Engineer: The target is YoaW from Bacillus: MKRFLLVMVLFCGFFSFGSSAEAYSFPHKLNLTFTGTHVEDIPYSDSNVSHWHIGYKFTIFNAENCKTTIKIQMMHLSGRFMSLSIKDFEGNWPDRTAQDVITLMPRTYRLYFENTEGECKDIRIKGTYGAIPQTYDNFSVFNQR

The starting minibinder is: MKNNLSIEELKEAIELVEKYSKANVEDKKEFYEFMSEVFEENIGITFDEEADDLTEEELDDTFEFMKSQNEYYLEELQ

Analyst: All structures and outcomes here are computed predictions, untested by experiment.

Engineer: Does T46S+E57D+Y72I leave the target bound more firmly than the starting design does?

Analyst: No, less firmly, by prediction. Binder loop residue T46 pairs backbones with target L84, while in helix 3, E57 grazes target L77 and Y72 rests against target H51 and T103. The variant cannot be placed reliably, so the cause is unclear. The starting design remains the baseline.

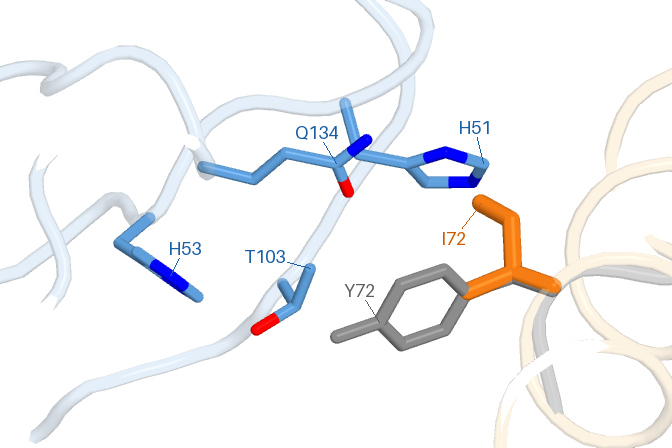
Y72I is overlaid on the baseline pose near target H51, H53, T103 and Q134, with the old side chain gray, the new orange and target residues blue. The close-ups each come from a single predicted structure, whose polar contacts are dashed; the discussion ignores those that don't recur across predictions.

Engineer: Predict the consequence of E8K+K19E+T46E for target engagement.

Analyst: Probably no change, so the baseline stays. The pose shifts, but binder E46 keeps the backbone hydrogen bond to target L84, which needs no particular side chain. In helix 1, position 8 still has no steady contact, and E19 gains a salt bridge to target R3 without net benefit.

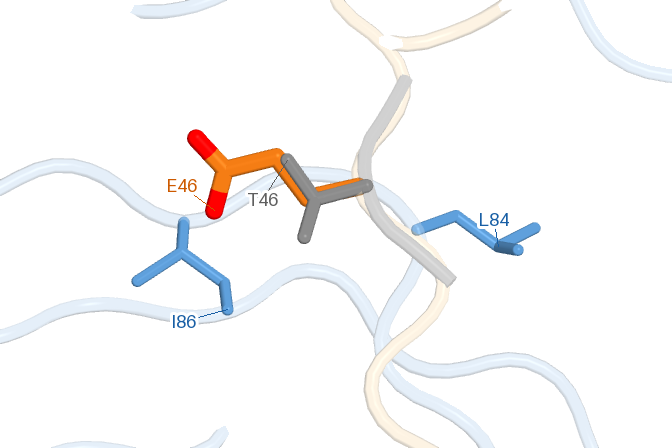
T46E appears beside target L84 and I86, with the old binder overlaid on the new pose.

Engineer: Tell me plainly whether D61Y+Y72S helps or harms binding.

Analyst: It harms predicted binding greatly. Binder D61, in helix 3, hydrogen-bonds to target H76 and L77 and pairs with target R107. The mutations remove both its charge and the ring of binder Y72. No reliable pose emerges, and neither can be blamed alone.

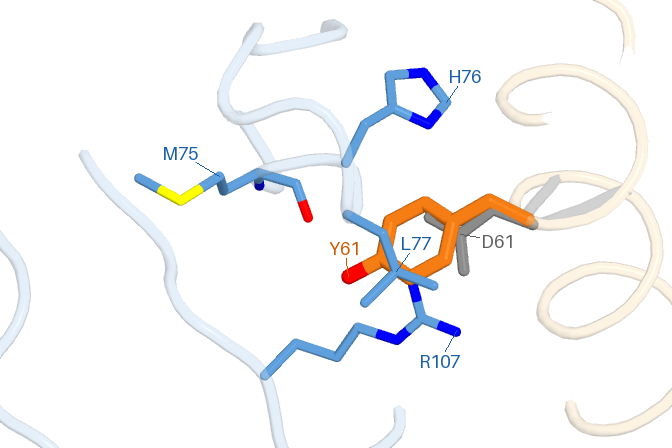
D61Y is overlaid on the baseline pose near target M75, H76, L77 and R107.

Engineer: Does T62I favour binding or disfavour it?

Analyst: It strongly favours predicted binding and becomes the baseline. Threonine here in helix 3 only brushes target H76 and M82, whereas isoleucine packs against M82, plausibly a better match for that nonpolar side chain. Binder D48 also trades its salt bridge with target K71 for hydrogen bonds to target S83, while binder D61 loses its hydrogen bonds to target H76 and L77.

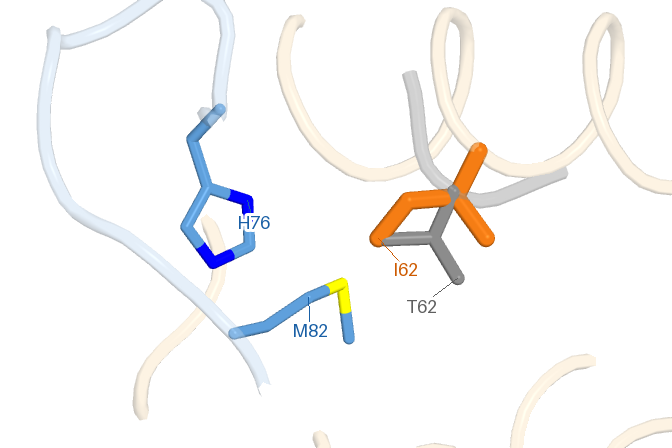
T62I is shown with target H76 and M82.

Engineer: Is the K2Y+D48W variant a weaker or stronger partner?

Analyst: Much weaker, the prediction suggests, with no dependable pose. Both are binder loop positions: K2 has no steady contact, but D48 grips target S83 through backbone and side chain. Bulky tryptophan may disrupt that polar fit, though this step doesn't isolate it.

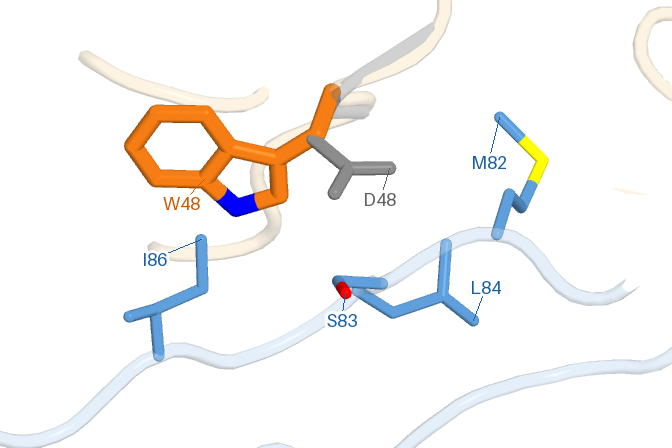
D48W is overlaid on the baseline pose near target M82, S83, L84 and I86.

Engineer: Comment on whether E49L+I62T+Q69E favours or disfavours binding.

Analyst: It favours modelled binding, and all three enter the baseline. In the binder's loop, L49 gives up a salt bridge to target R80 but stays against target M82, a natural partner for leucine. Restoring binder T62 loses the isoleucine's packing. In helix 3, E69 keeps glutamine's contacts with target H51, L104 and M105, dropping the bond to T103. Binder D61 regains its hydrogen bonds, and binder E64 pairs with target R107. The gain belongs to the combination.

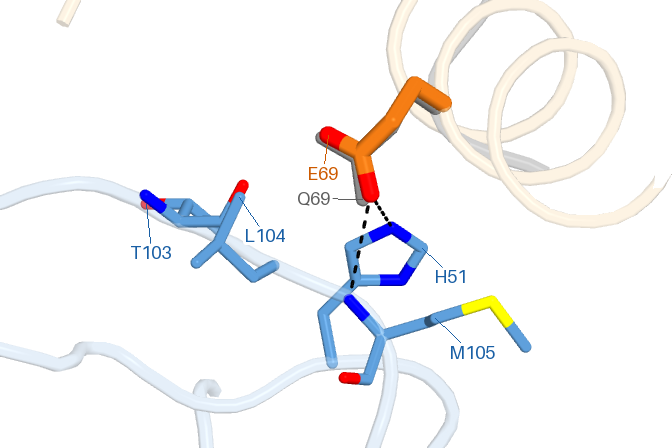
Q69E is shown with target H51, T103, L104 and M105.

Engineer: Does I45V+D53Y+E69Q hold the target more firmly than the baseline?

Analyst: No, far less firmly, as computed. In the binder's loop, V45 still touches target L84, and Y53 keeps the backbone bond to target R80. Binder Q69 exchanges the hydrogen bond to target H51 for one to target T103, which may contribute, but the contacts hardly explain so large a drop.

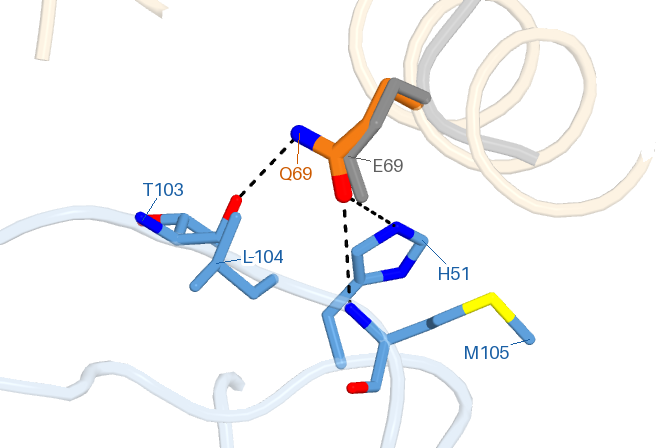
E69Q is shown with target H51, T103, L104 and M105.

Engineer: What do you predict E69R does to engagement?

Analyst: Probably much weaker engagement. Binder E69 hydrogen-bonds to target H51 and the backbone of target M105, and with arginine the binder finds no convincing placement. A longer, positive side chain that donates hydrogen bonds presumably suits this spot poorly.

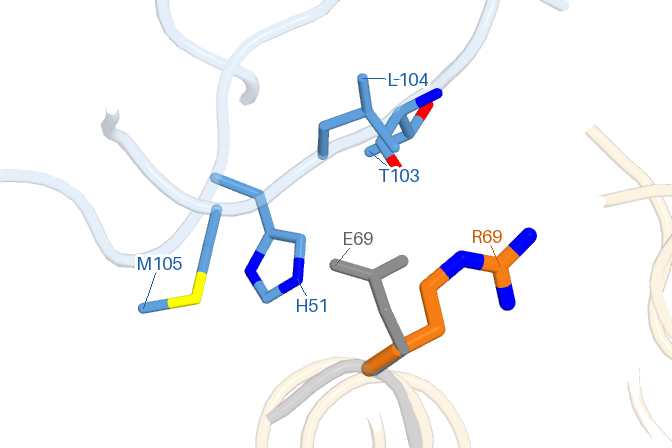
E69R is overlaid on the baseline pose near target H51, T103, L104 and M105.

Engineer: Does I45Y+T46S help or harm?

Analyst: It is expected to harm binding badly. Binder position 45 leaves target L84 for T103 and L104, while binder S46 keeps its backbone pairing. Binder D61 loses its bond to target H76, and binder E64 its bridge to target R107. Tyrosine may be too large for isoleucine's place, although serine could share the blame.

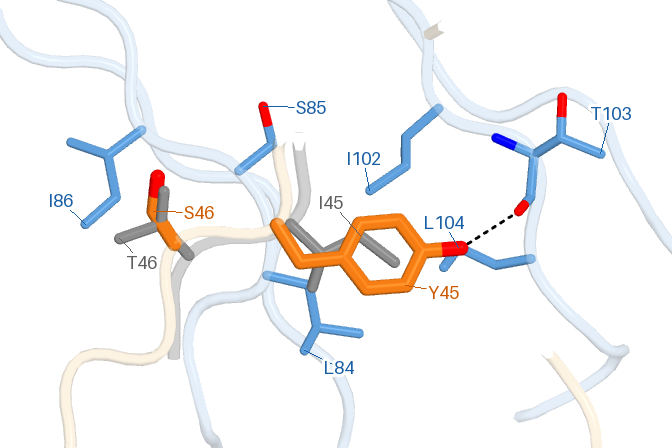
I45Y+T46S appears with target L84, S85, I86, I102, T103 and L104, with the old binder overlaid on the new pose.

Engineer: Does V17T+L49K+D60N favour binding or disfavour it?

Analyst: It heavily disfavours predicted binding. Binder positions 17 and 60 have no steady target contact before or after. Binder K49 still touches target M82 and adds a bond to the backbone of target F81, but brings positive charge near target R80. Repulsion is a plausible cause, and binder E64 also loses its salt bridge.

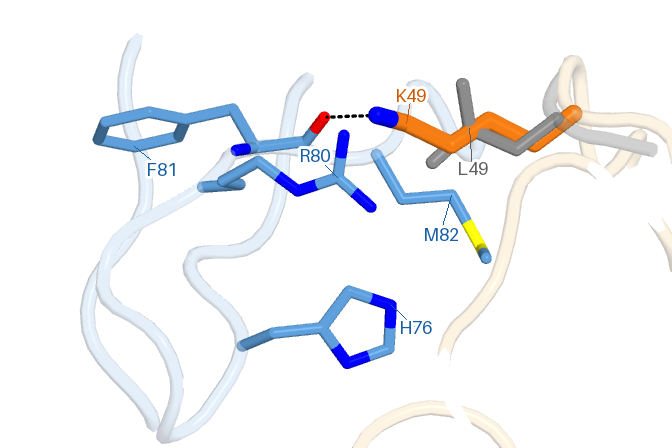
L49K is shown with target H76, R80, F81 and M82.

Engineer: Is E57D+D61N a weaker or stronger partner?

Analyst: Weaker, as modelled. Binder position 57 only skims target L77 either way. Binder N61 replaces the salt bridge to target R107 with a hydrogen bond and loses those to target H76 and L77 as the pose shifts. Asparagine seems to surrender aspartate's polar grip without adding packing.

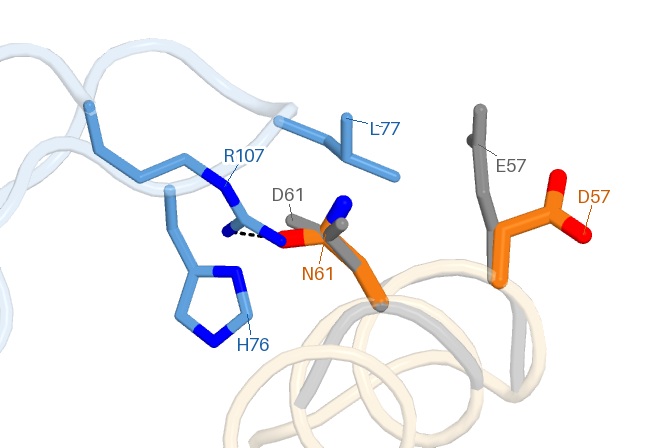
E57D+D61N appears with target H76, L77 and R107, with the old binder overlaid on the new pose.

Engineer: Comment on what E58V+S68D does for binding.

Analyst: It strongly disfavours computed binding. In helix 3, E58 hydrogen-bonds to target S78 and pairs with target R80. Valine can do neither and retains only contact with target H76. Binder D68 touches target M105 as serine does, but the pose shifts and binder D53 and D61 lose hydrogen bonds. Losing the glutamate may drive this, though it isn't changed alone.

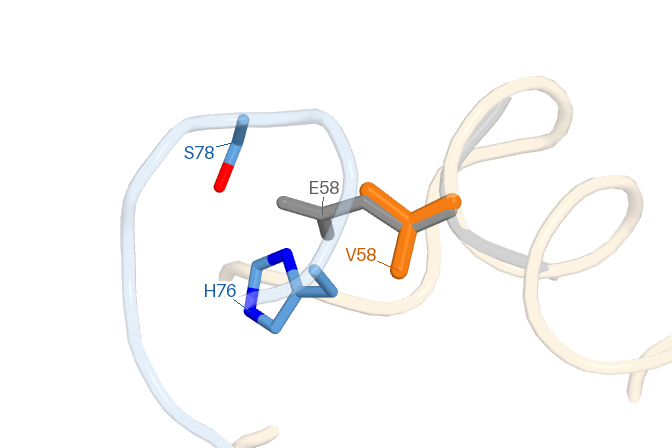
E58V appears with target H76 and S78, with the old binder overlaid on the new pose.

Engineer: Is the target held more firmly with N4K+T46V+E69Q?

Analyst: No, about as firmly, by prediction, so the baseline stays. Binder loop position 4 still has no steady contact. Binder V46 keeps the backbone pairing and adds packing against target L84 and I86. Binder Q69 here retains the bond to target H51. Either feature might offset the lost salt bridge from binder E64.

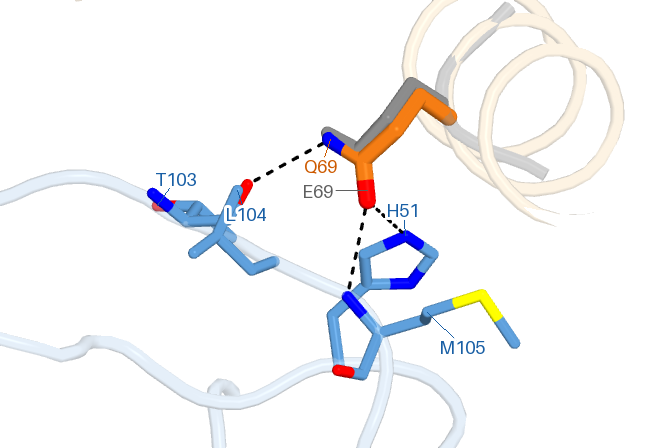
E69Q is shown with target H51, T103, L104 and M105.

Engineer: Predict the effect of E69H on engagement.

Analyst: Probably far weaker engagement. The pose shifts, and binder H69 bonds to the backbone of target T103, abandoning target H51, L104 and M105. The ring apparently cannot reproduce glutamate's reach and hydrogen bonding.

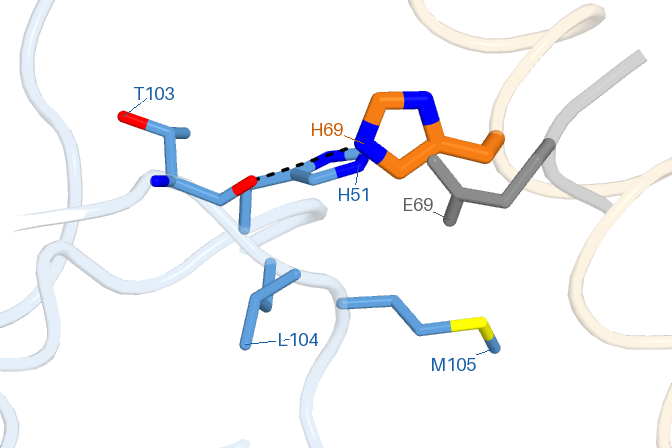
E69H is shown with target H51, T103, L104 and M105.

Engineer: Plainly, does D61Y+N70L help or harm?

Analyst: It helps predicted binding, and both join the baseline. Binder Y61 gives up aspartate's salt bridge but lies against target H76, L77 and R107, with a backbone hydrogen bond to R107. Binder Y32 and L54 now reach target M82, and binder T62 bonds to target H76. Broad aromatic packing may more than replace the charge. Position 70 in helix 3 has no steady contact either way, but could contribute indirectly.

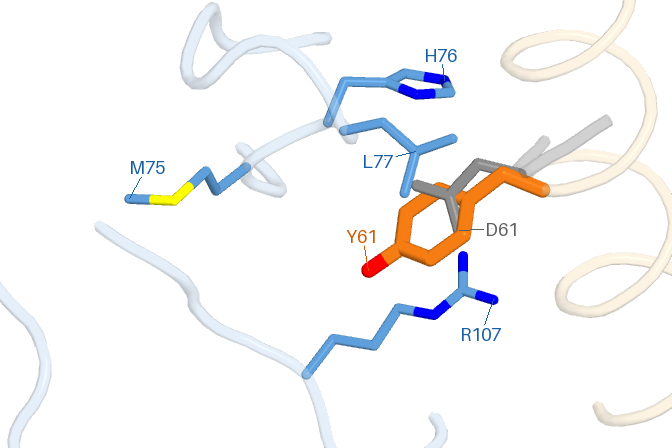
D61Y is shown with target M75, H76, L77 and R107.

Engineer: Does Y61I+S68W+E69F favour binding or disfavour it?

Analyst: It sharply disfavours modelled binding, leaving no trustworthy pose. The binder loses the Y61 ring, and large aromatics replace its S68 and E69, both hydrogen-bonded to target H51. Crowding and lost bonds are plausible, but their effects can't be separated.

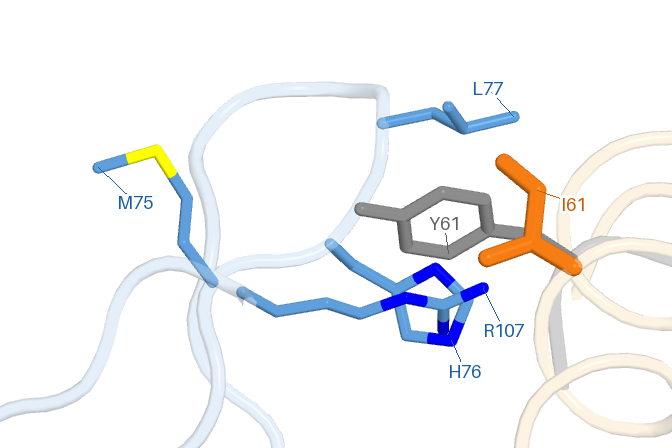
Y61I is overlaid on the baseline pose near target M75, H76, L77 and R107.

Engineer: Is Y73F a weaker or stronger partner?

Analyst: Apparently neither, in the prediction, and the baseline stays. Y73 in helix 3 only grazes target T103, and phenylalanine has no steady contact, so the hydroxyl seems dispensable.

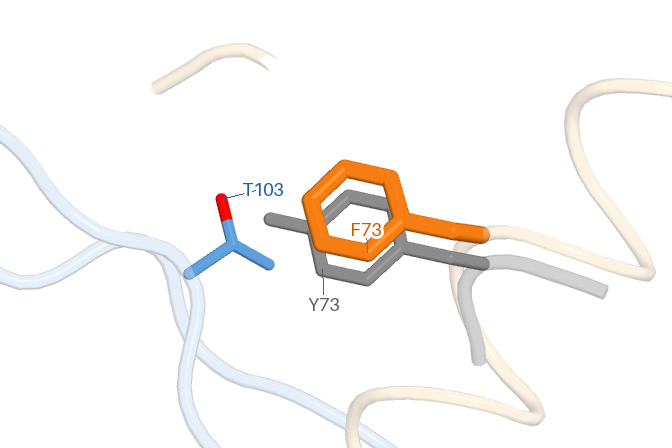
Y73F is shown with target T103.

Engineer: Comment on whether T62E+S68Q+Y72K favours binding or disfavours it.

Analyst: It greatly disfavours predicted binding. Binder T62 bonds to target H76, binder S68 to target H51, and binder Y72 covers target H51, T103 and Q134. The variant has no reliable placement. Longer side chains at 62 and 68 may fit poorly, or lysine may be a poor substitute for the ring.

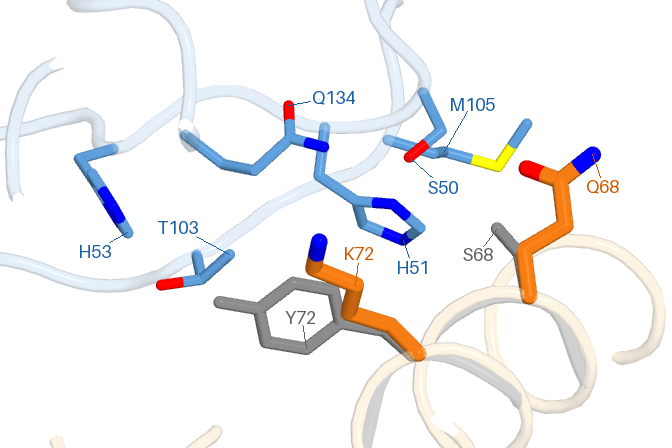
S68Q+Y72K is overlaid on the baseline pose near target S50, H51, H53, T103, M105 and Q134.

Engineer: Does E69Q alone leave the target bound more firmly?

Analyst: No, less firmly, as computed. Binder Q69 bonds to the backbones of target T103 and M105 but loses target H51 and L104, while binder Y32 and L54 leave target M82. The H51 bond may matter, since among the E69Q variants only the one retaining it matches its baseline.

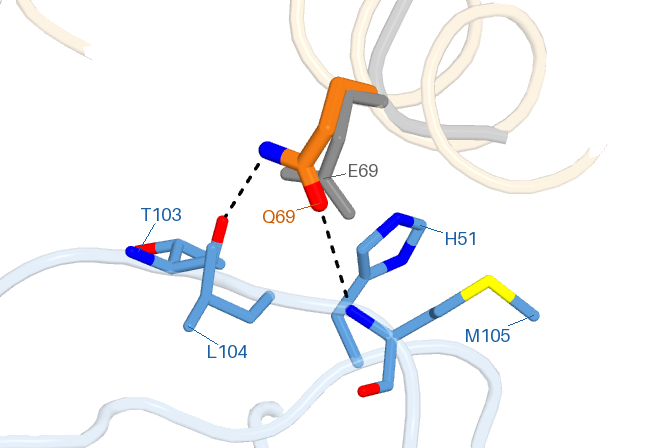
E69Q is shown with target H51, T103, L104 and M105.

Engineer: Which design comes out best?

Analyst: The one carrying E49L+D61Y+Q69E+N70L, which has a confidently modelled interface and is predicted to bind far better than the start: MKNNLSIEELKEAIELVEKYSKANVEDKKEFYEFMSEVFEENIGITFDLEADDLTEEELDYTFEFMKSELEYYLEELQ

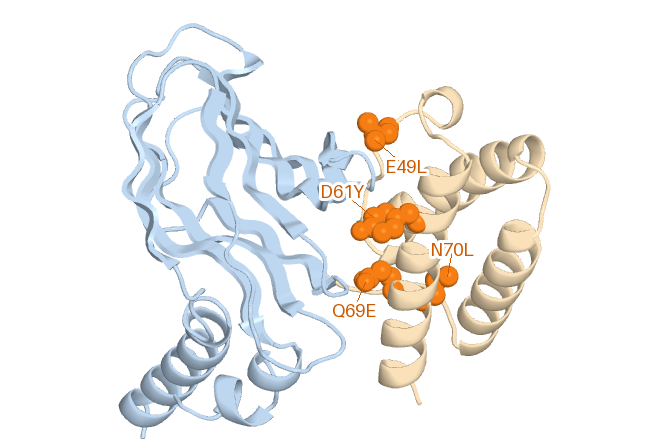
The final complex shows the target in pale blue and the binder in pale orange, with side chains that differ from the start as orange spheres.

Engineer: What does this target want from a binder?

Analyst: The predictions favour a binder loop whose positions 46 and 48 pair backbones with the target strand at L84 and S83. Binder position 46 tolerates glutamate or valine in the combinations tried, while aspartate at 48 adds side-chain bonding. Binder Y32, I45, F47, L49, L54 and F65 supply nonpolar cover around target M82 and L84. Isoleucine at binder position 62 also helps in an earlier baseline, though the best design has threonine.

Along binder helix 3, they favour acidic E58 facing target R80, aromatic Y61 and acidic E64 by target R107, and small S68, E69 and aromatic Y72 around target H51. Glutamate at 69 has the clearest support, because arginine, histidine and glutamine each do worse as single mutations.

With less certainty, since the mutations come in groups, they argue against bulky residues at binder positions 45, 48 and 68, positive charge at 49, asparagine at 61, and removing the acid at 58 or the ring at 72.